# Editing a nanobody against a Pararhizobium DUF3572 protein

The target is a DUF3572 domain-containing protein from an unclassified Pararhizobium.

Target sequence: MKHKANFERTNRESAEATAVQALGFLAQDKFVLERFLSVTGIAPDRVRQAAATPGFLAGVLDYIMQNESLLLTFSANHNVDAETIVAAHRCLCGPNSE

Starting nanobody, numbered sequentially along the chain: QVQLVESGGGLVQAGGSLRLSCAASGNFYKILAMGWYRQTPGSQRELVATIIVKGGRFAGNTNYVDSVKGRFTISGDNAKNTVYLQMSSLKPEDTAVYYCNLLAISADDDWIYNYWGQGTQVTVSS

Modelled complex:
């Protein structure tokens, strides 16, 4: 049994934590964060309420996944592999069935 | 204005322990996460550990770089807006400047910012 991630599944809390870390990565450069908001059409005064919602957080991960340079840099600097990022995005985009 | 007050660094022999602390103050609408990064000369700043704030409390959701797992523990004190890094079984490779990081929404302009401490030196002698 060499499958290290055998049942380490992405739950909602873990997915949200990954997305918050990704948001922090984008926010390390104000220019990068502004570009993200511009592309997604989020007004600056809407960021406050949006930052803790699954839709916003899913959008953060989607943006990183669509930009290979950002994906590789985030993954390396935060010790988060791409599979974890994809799983987190899937979890946050899925219906919240309770 | 935002202030991050770091303490607890210093010189320690390999195998020893240190506890870093970082207290955040400022006009925040919401703190999203706190954590610790480290940097050696000529290298980029790397993540050490983070802890997420959810519902106004430091959540149990933490992330560590692989090289410190099982040796370092991040925790928080909600009442003080303070995060701690308990470092045990220290190795010479852990020698670096350690920076406190705060990801928060400022109450002044409702924008998301990363805030950084001034850094505290940790030196582990062999």
């Amino acid at each position: 049994m060499k499958h290290k991630a055998n049942f380490e599944r992405t739950n909602r809390e873990s997915a949200e934590a990954t997305a918050v870390q990704a948001l922090g990565f984008l926010a390390q450069d104000k220019f990068v964060l502004e570009r993200f908001l511009s592309v997604t059409g989020i007004a600056p005064d809407r960021v406050r309420q949006a930052a803790a919602t699954p839709g916003f957080l899913a959008g953060v991960l989607d943006y990183i996944m669509q930009n290979e340079s950002l994906l590789l840099t985030f993954s390396a600097n935060h010790n988060v592999d791409a599979e974890t990022i994809v799983a987190a995005h899937r979890c946050l985009c899925g219906p919240n069935s309770e | 204005q935002v202030q991050l007050v770091e303490s607890g660094g210093g010189l320690v022999q390999a195998g020893g322990s240190l506890r870093l602390s970082c207290a955040a103050s400022g006009n925040f609408y919401k703190i999203l996460a706190m954590g610790w990064y480290r940097q050696t000369p000529g290298s980029q700043r790397e993540l050490v550990a983070t802890i997420i704030v959810k519902g106004g409390r430091f959540a149990g959701n933490t992330n560590y770089v692989d090289s410190v797992k099982g040796r370092f523990t991040i925790s928080g004190d909600n009442a003080k807006n303070t995060v701690y890094l308990q470092m045990s079984s220290l190795k010479p490779e852990d020698t670096a400047v350690y920076y406190c990081n705060l990801l928060a929404i400022s109450a002044d302009d409702d924008w998301i910012y990363n805030y950084w401490g001034q850094g505290t030196q940790v030196t582990v002698s062999s």

All structures and binding outcomes here come from computation rather than measurement.

## 1. K54R

Is K54R, in the binder's CDR2, expected to raise or lower affinity?

Prediction: Neither. Lysine forms a salt bridge with target E16, and arginine makes the same pairing, while binder V65 loses its contact with target N79. The starting sequence remains the working design.

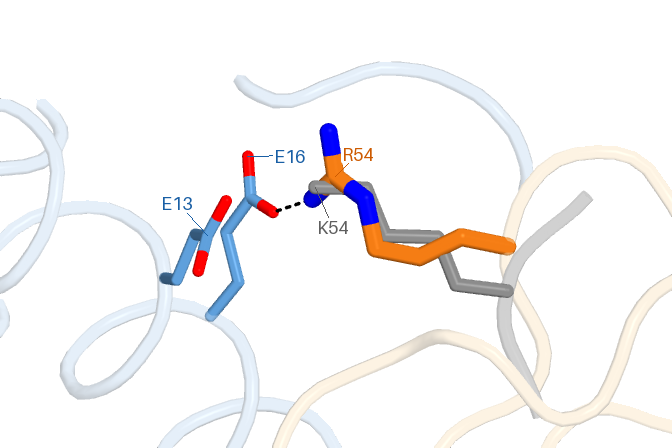
K54R near target E13 and E16, with the old side chain in gray, the new one in orange and target residues in blue. Dashes in these pictures mark polar contacts in a single prediction; only those that persist from model to model count as bonds in the text.

## 2. K30G

After the K30G edit in CDR1, does modelled binding go down?

Prediction: Yes, it goes down. The lysine only grazes target A52, and glycine makes no lasting contact. Binder W111 gains a contact with the target's own K30, but binder D110 loses its salt bridge to target R48. Glycine may loosen the loop and disturb its neighbours. The edit is dropped.

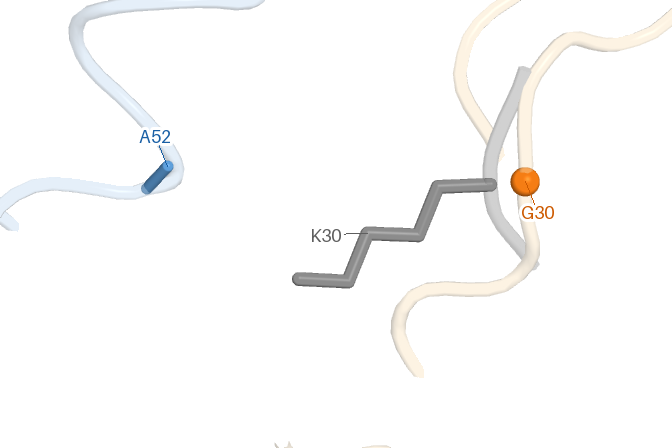
K30G near target A52.

## 3. Y29D

Judge the Y29D mutant in CDR1: does predicted binding drop?

Prediction: No, it holds steady. Tyrosine lies against target R48, and aspartate keeps that contact while adding a salt bridge. Binder W111 picks up target K30, but binder D110 stops packing against R48, so gains and losses may cancel. The working design keeps tyrosine.

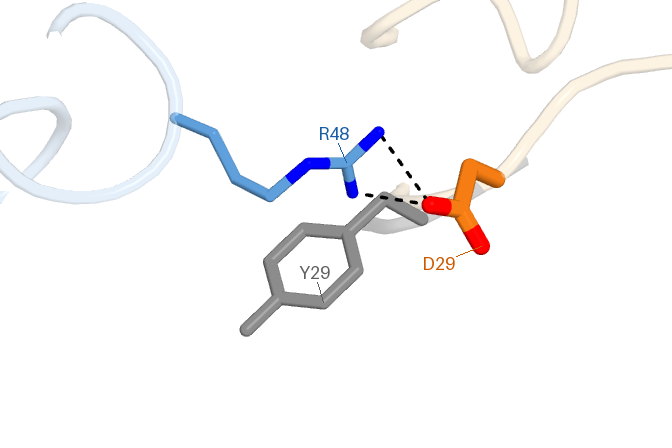
Y29D near target R48.

## 4. W111Y

Does W111Y, in CDR3, weaken computed binding?

Prediction: No, it strengthens it greatly. Tryptophan rests on target L33, E34, L37 and P44. Tyrosine trades E34 for V47, suggesting that the smaller ring fits this hydrophobic patch better. Elsewhere, binder Y37 gains a hydrogen bond to target Q28, and target N79 bonds to the backbone of binder Y64 instead of touching V65. This mutant becomes the working design.

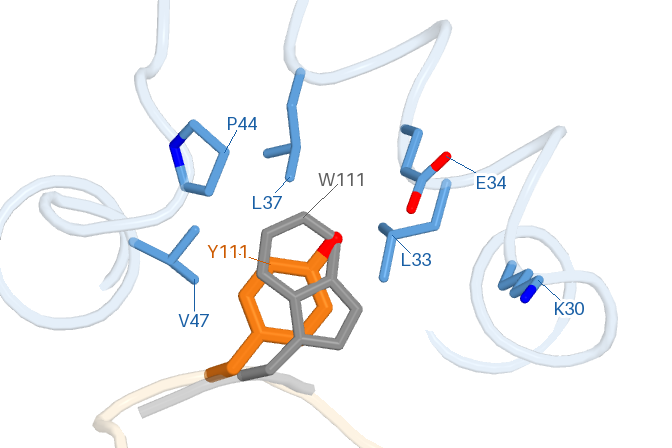
W111Y with target K30, L33, E34, L37, P44 and V47.

## 5. L103N

Is L103N, in CDR3, expected to enhance or reduce affinity?

Prediction: It is expected to reduce it sharply. Leucine sits against target L23 and G24, a nonpolar stretch of helix that probably suits a polar amide poorly. The mutant cannot be placed reliably on the target, so its contacts are unknown. Leucine stays.

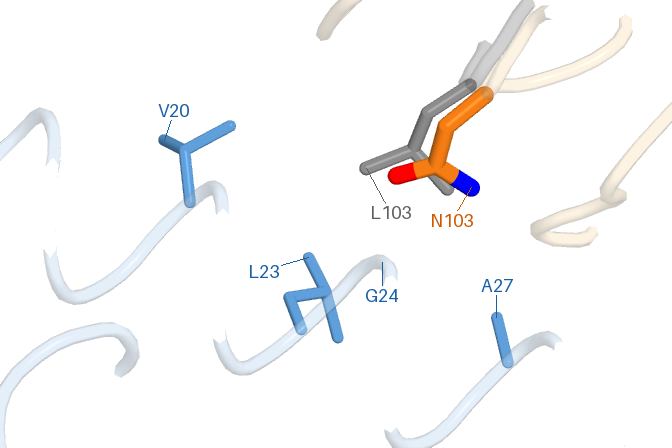
L103N with target V20, L23, G24 and A27.

## 6. Y29F

With Y29F in CDR1, does predicted binding go down?

Prediction: No, it stays level. Phenylalanine lies against target R48 as tyrosine does, which suggests that the hydroxyl adds little. The working design is unchanged.

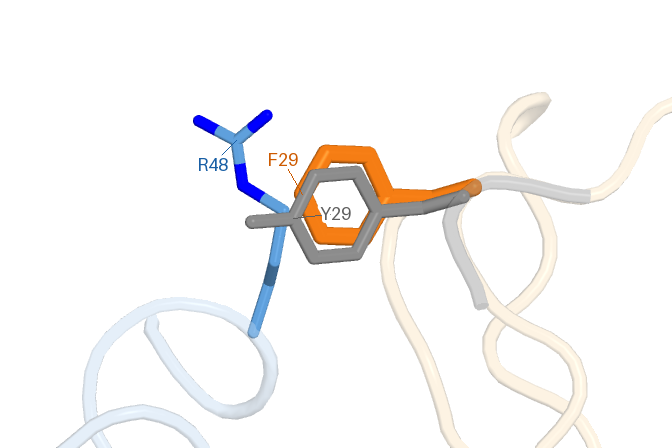
Y29F near target R48.

## 7. Y29L

Judge the Y29L mutant: does modelled binding drop?

Prediction: Yes, it drops steeply. Leucine still touches target R48, but it may be a poor substitute for a flat ring against arginine's charged group. Farther away, binder N61 gains contacts with target E13, while hydrogen bonds to target Q28, H78 and N79 disappear. The edit is not kept.

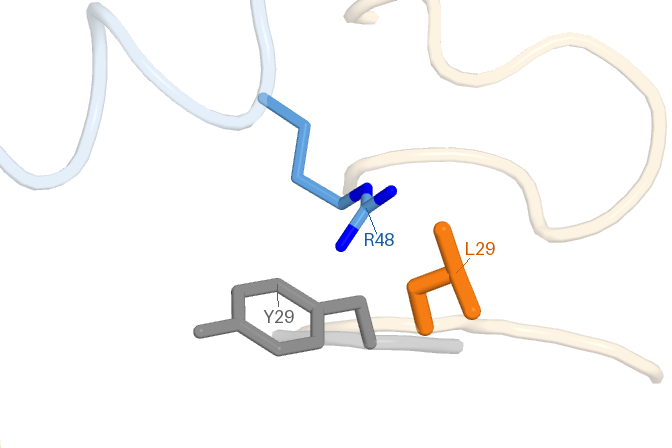
Y29L near target R48.

## 8. Y29R

Does Y29R weaken predicted binding?

Prediction: Yes, severely. The new arginine still contacts target R48, bringing two positive charges together, and binder N114 stops packing against target A27. Repulsion is a likely cause. Across these mutants, R48 seems to accept an aromatic or acidic neighbour, and tyrosine stays.

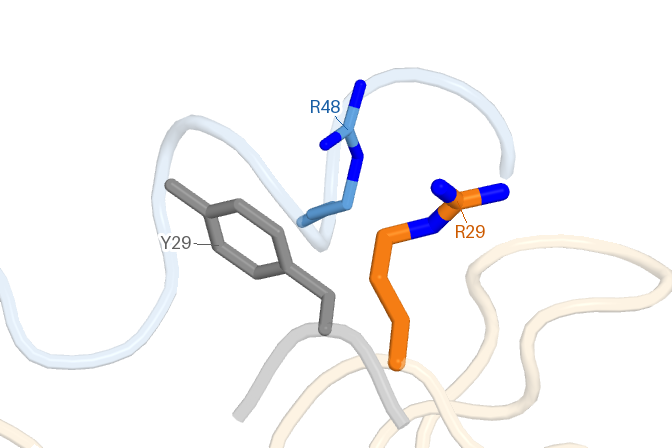
Y29R near target R48.

## 9. D110Q

Should D110Q, in CDR3, be expected to raise or lower affinity?

Prediction: It should lower it greatly. Aspartate holds target R48 through packing, a salt bridge and a hydrogen bond between their backbones. Glutamine only brushes target P44, V47 and R48, and hydrogen bonds to target Q28, H78 and N79 also go. The negative charge probably helps anchor the loop, and the working design keeps it.

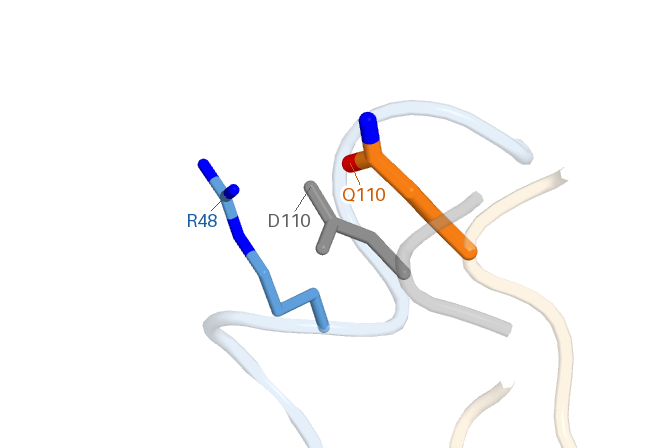
D110Q near target R48.

## 10. A59R

After the A59R edit in CDR2, does computed binding fall?

Prediction: No, it stays level. Alanine has no consistent contact, and arginine only just reaches target E13, forming no salt bridge. The backbone of binder Y64 loses its hydrogen bond to target N79 without evident cost. The edit is not carried forward.

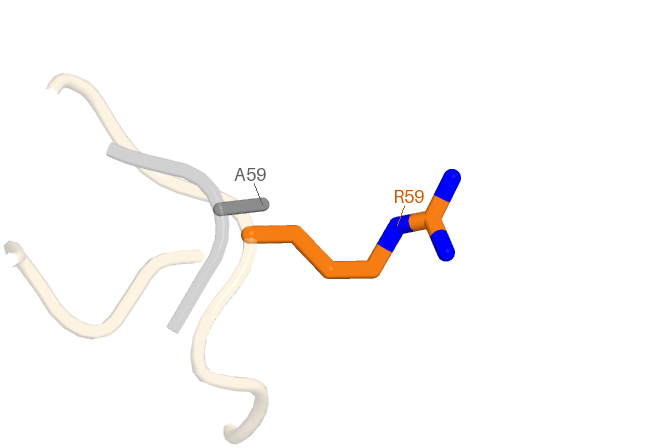
A59R, with no target residue near enough to draw.

## 11. K54R

Judge K54R on the working design that now carries W111Y: does predicted binding drop?

Prediction: No, it climbs. Lysine pairs only with target E16, whereas arginine now bridges both E13 and E16 and packs against E13. The same edit is neutral in mutant 1, so W111Y may seat the binder in a way that lets arginine's broad charged group reach both acids. K54R joins the working design.

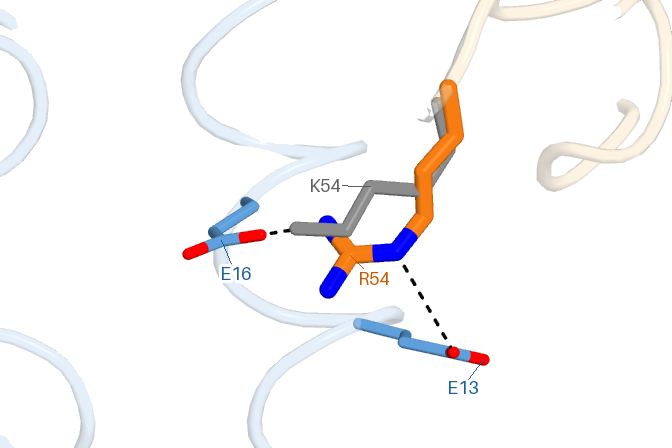
K54R near target E13 and E16.

## 12. Y111S

Does Y111S, in CDR3, weaken modelled binding?

Prediction: Yes, by a wide margin. Tyrosine covers target L33, L37, P44 and V47, while serine scarcely reaches L33 and presumably leaves the patch bare. Binder N61 gains a contact with target E13, but a hydrogen bond to target N79 and packing against A27 are lost. Tyrosine is retained.

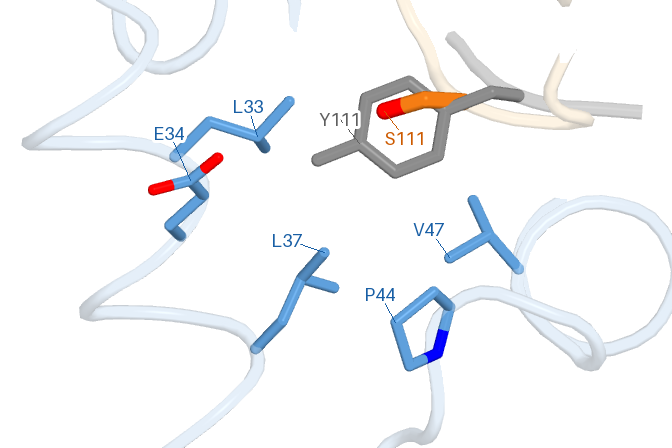
Y111S with target L33, E34, L37, P44 and V47.

## 13. L32Y

Is L32Y, in CDR1, expected to enhance or reduce affinity?

Prediction: It is expected to enhance it. Leucine only skims target V20 and L23, whereas tyrosine settles against both. The longer aromatic side chain appears to close a gap over this hydrophobic face of the helix. L32Y enters the working design.

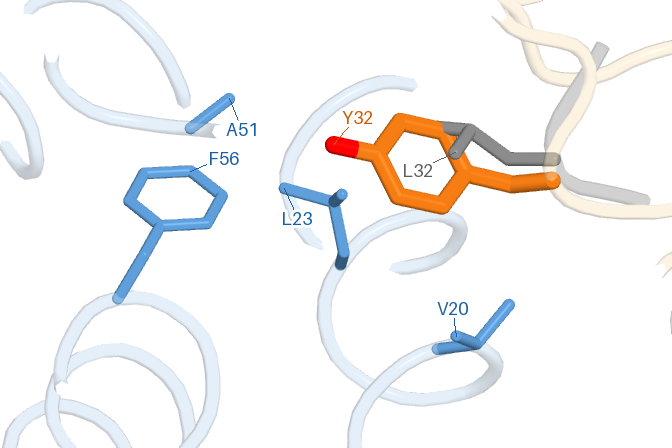
L32Y with target V20, L23, A51 and F56.

## 14. A33F

With A33F in CDR1, does predicted binding go down?

Prediction: Yes, it goes far down. Alanine lightly touches target V20, and the mutant yields no trustworthy bound arrangement. There may be no room for a ring so near the helix, though there are no new contacts to confirm this. Alanine stays.

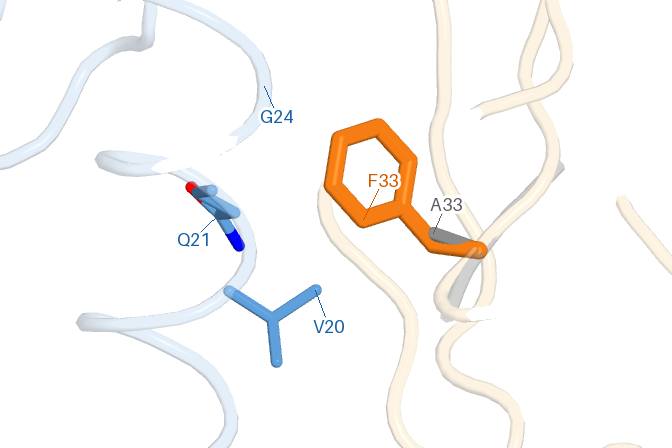
A33F overlaid on the earlier design's pose, with target V20, Q21 and G24.

## 15. I112W

Judge the I112W mutant in CDR3: does computed binding drop?

Prediction: Yes, it drops. Isoleucine nestles against target L23, V47 and F56. Tryptophan keeps these and adds L33 and L37, but binder D110 loses its backbone hydrogen bond to target R48. The bulk may displace the loop, costing more than the added contacts return. The edit is dropped.

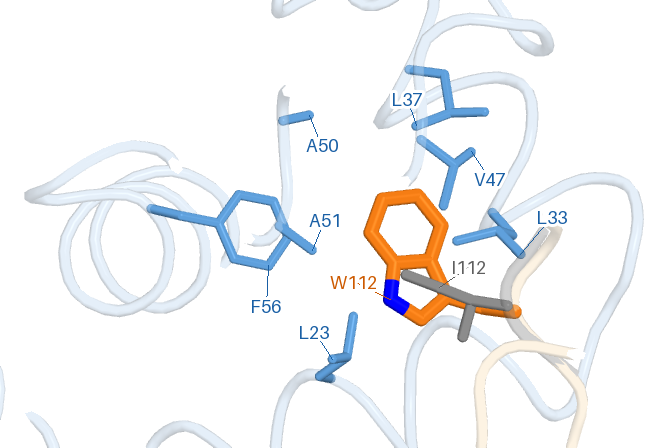
I112W with target L23, L33, L37, V47, A50, A51 and F56.

## 16. I112S

Does I112S weaken predicted binding?

Prediction: Yes, greatly. Serine gives up target L23, V47 and F56 and only grazes target K30. Binder Y113 moves onto target L23 and L33, while binder D110 loses its packing and backbone bond with target R48. The loop seems to rearrange without its hydrophobic anchor, and the working design keeps isoleucine.

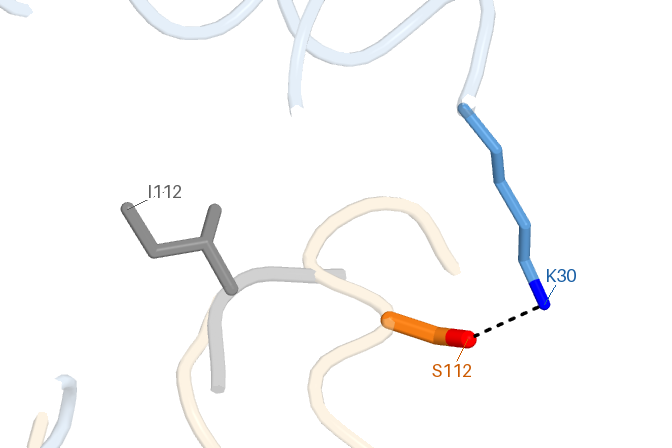
I112S near target K30, with the old binder overlaid on the new pose.

## 17. N114I

Is N114I, in CDR3, expected to raise or lower affinity?

Prediction: Neither. Asparagine forms hydrogen bonds to the backbone of target G24 and A27 and rests against A27. Isoleucine cannot make those bonds but packs against G24, A27 and Q28, apparently an even trade. The edit is not adopted.

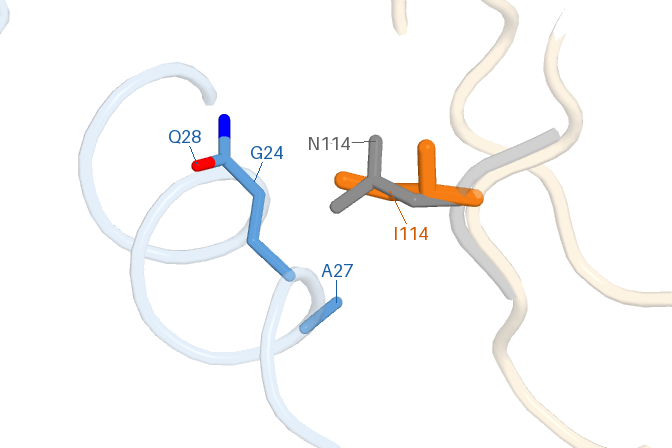
N114I with target G24, A27 and Q28.

## What this target wants from a binder

The best design carries L32Y, K54R and W111Y. It is predicted to bind far better than the starting nanobody, with a confidently modelled interface.

Final sequence: QVQLVESGGGLVQAGGSLRLSCAASGNFYKIYAMGWYRQTPGSQRELVATIIVRGGRFAGNTNYVDSVKGRFTISGDNAKNTVYLQMSSLKPEDTAVYYCNLLAISADDDYIYNYWGQGTQVTVSS

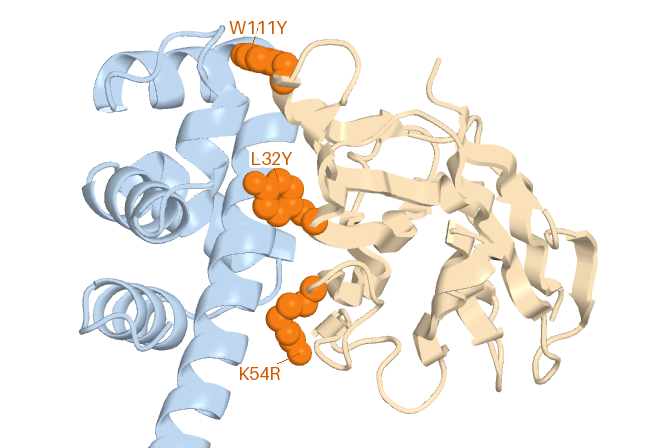
The final complex, with the target in pale blue, the binder in pale orange and the side chains that differ from the start as orange spheres.

The predictions favor well-fitted hydrophobic side chains in CDR3: leucine at 103 against target L23 and G24, tyrosine at 111 over target L33, L37, P44 and V47, and isoleucine at 112 against target L23, V47 and F56. Tyrosine at binder position 32 extends this cover to target V20.

They also favor complementary partners for the target's charges. Target R48 is best served by aspartate at binder position 110 and an aromatic ring at 29, where aspartate is also tolerated in the starting design. Arginine at binder position 54 helps once Y111 is present, and its salt bridge to target E13 persists in the final model. Framework residues Y37, N63, Y64 and D66 add hydrogen bonds to the target, though no edit tests them directly.

The predictions disfavor small polar side chains at binder positions 103, 111 and 112, and extra bulk in the form of tryptophan at 111 or 112 or phenylalanine at 33. They also argue against glutamine at 110, leucine or arginine at 29, and glycine at 30.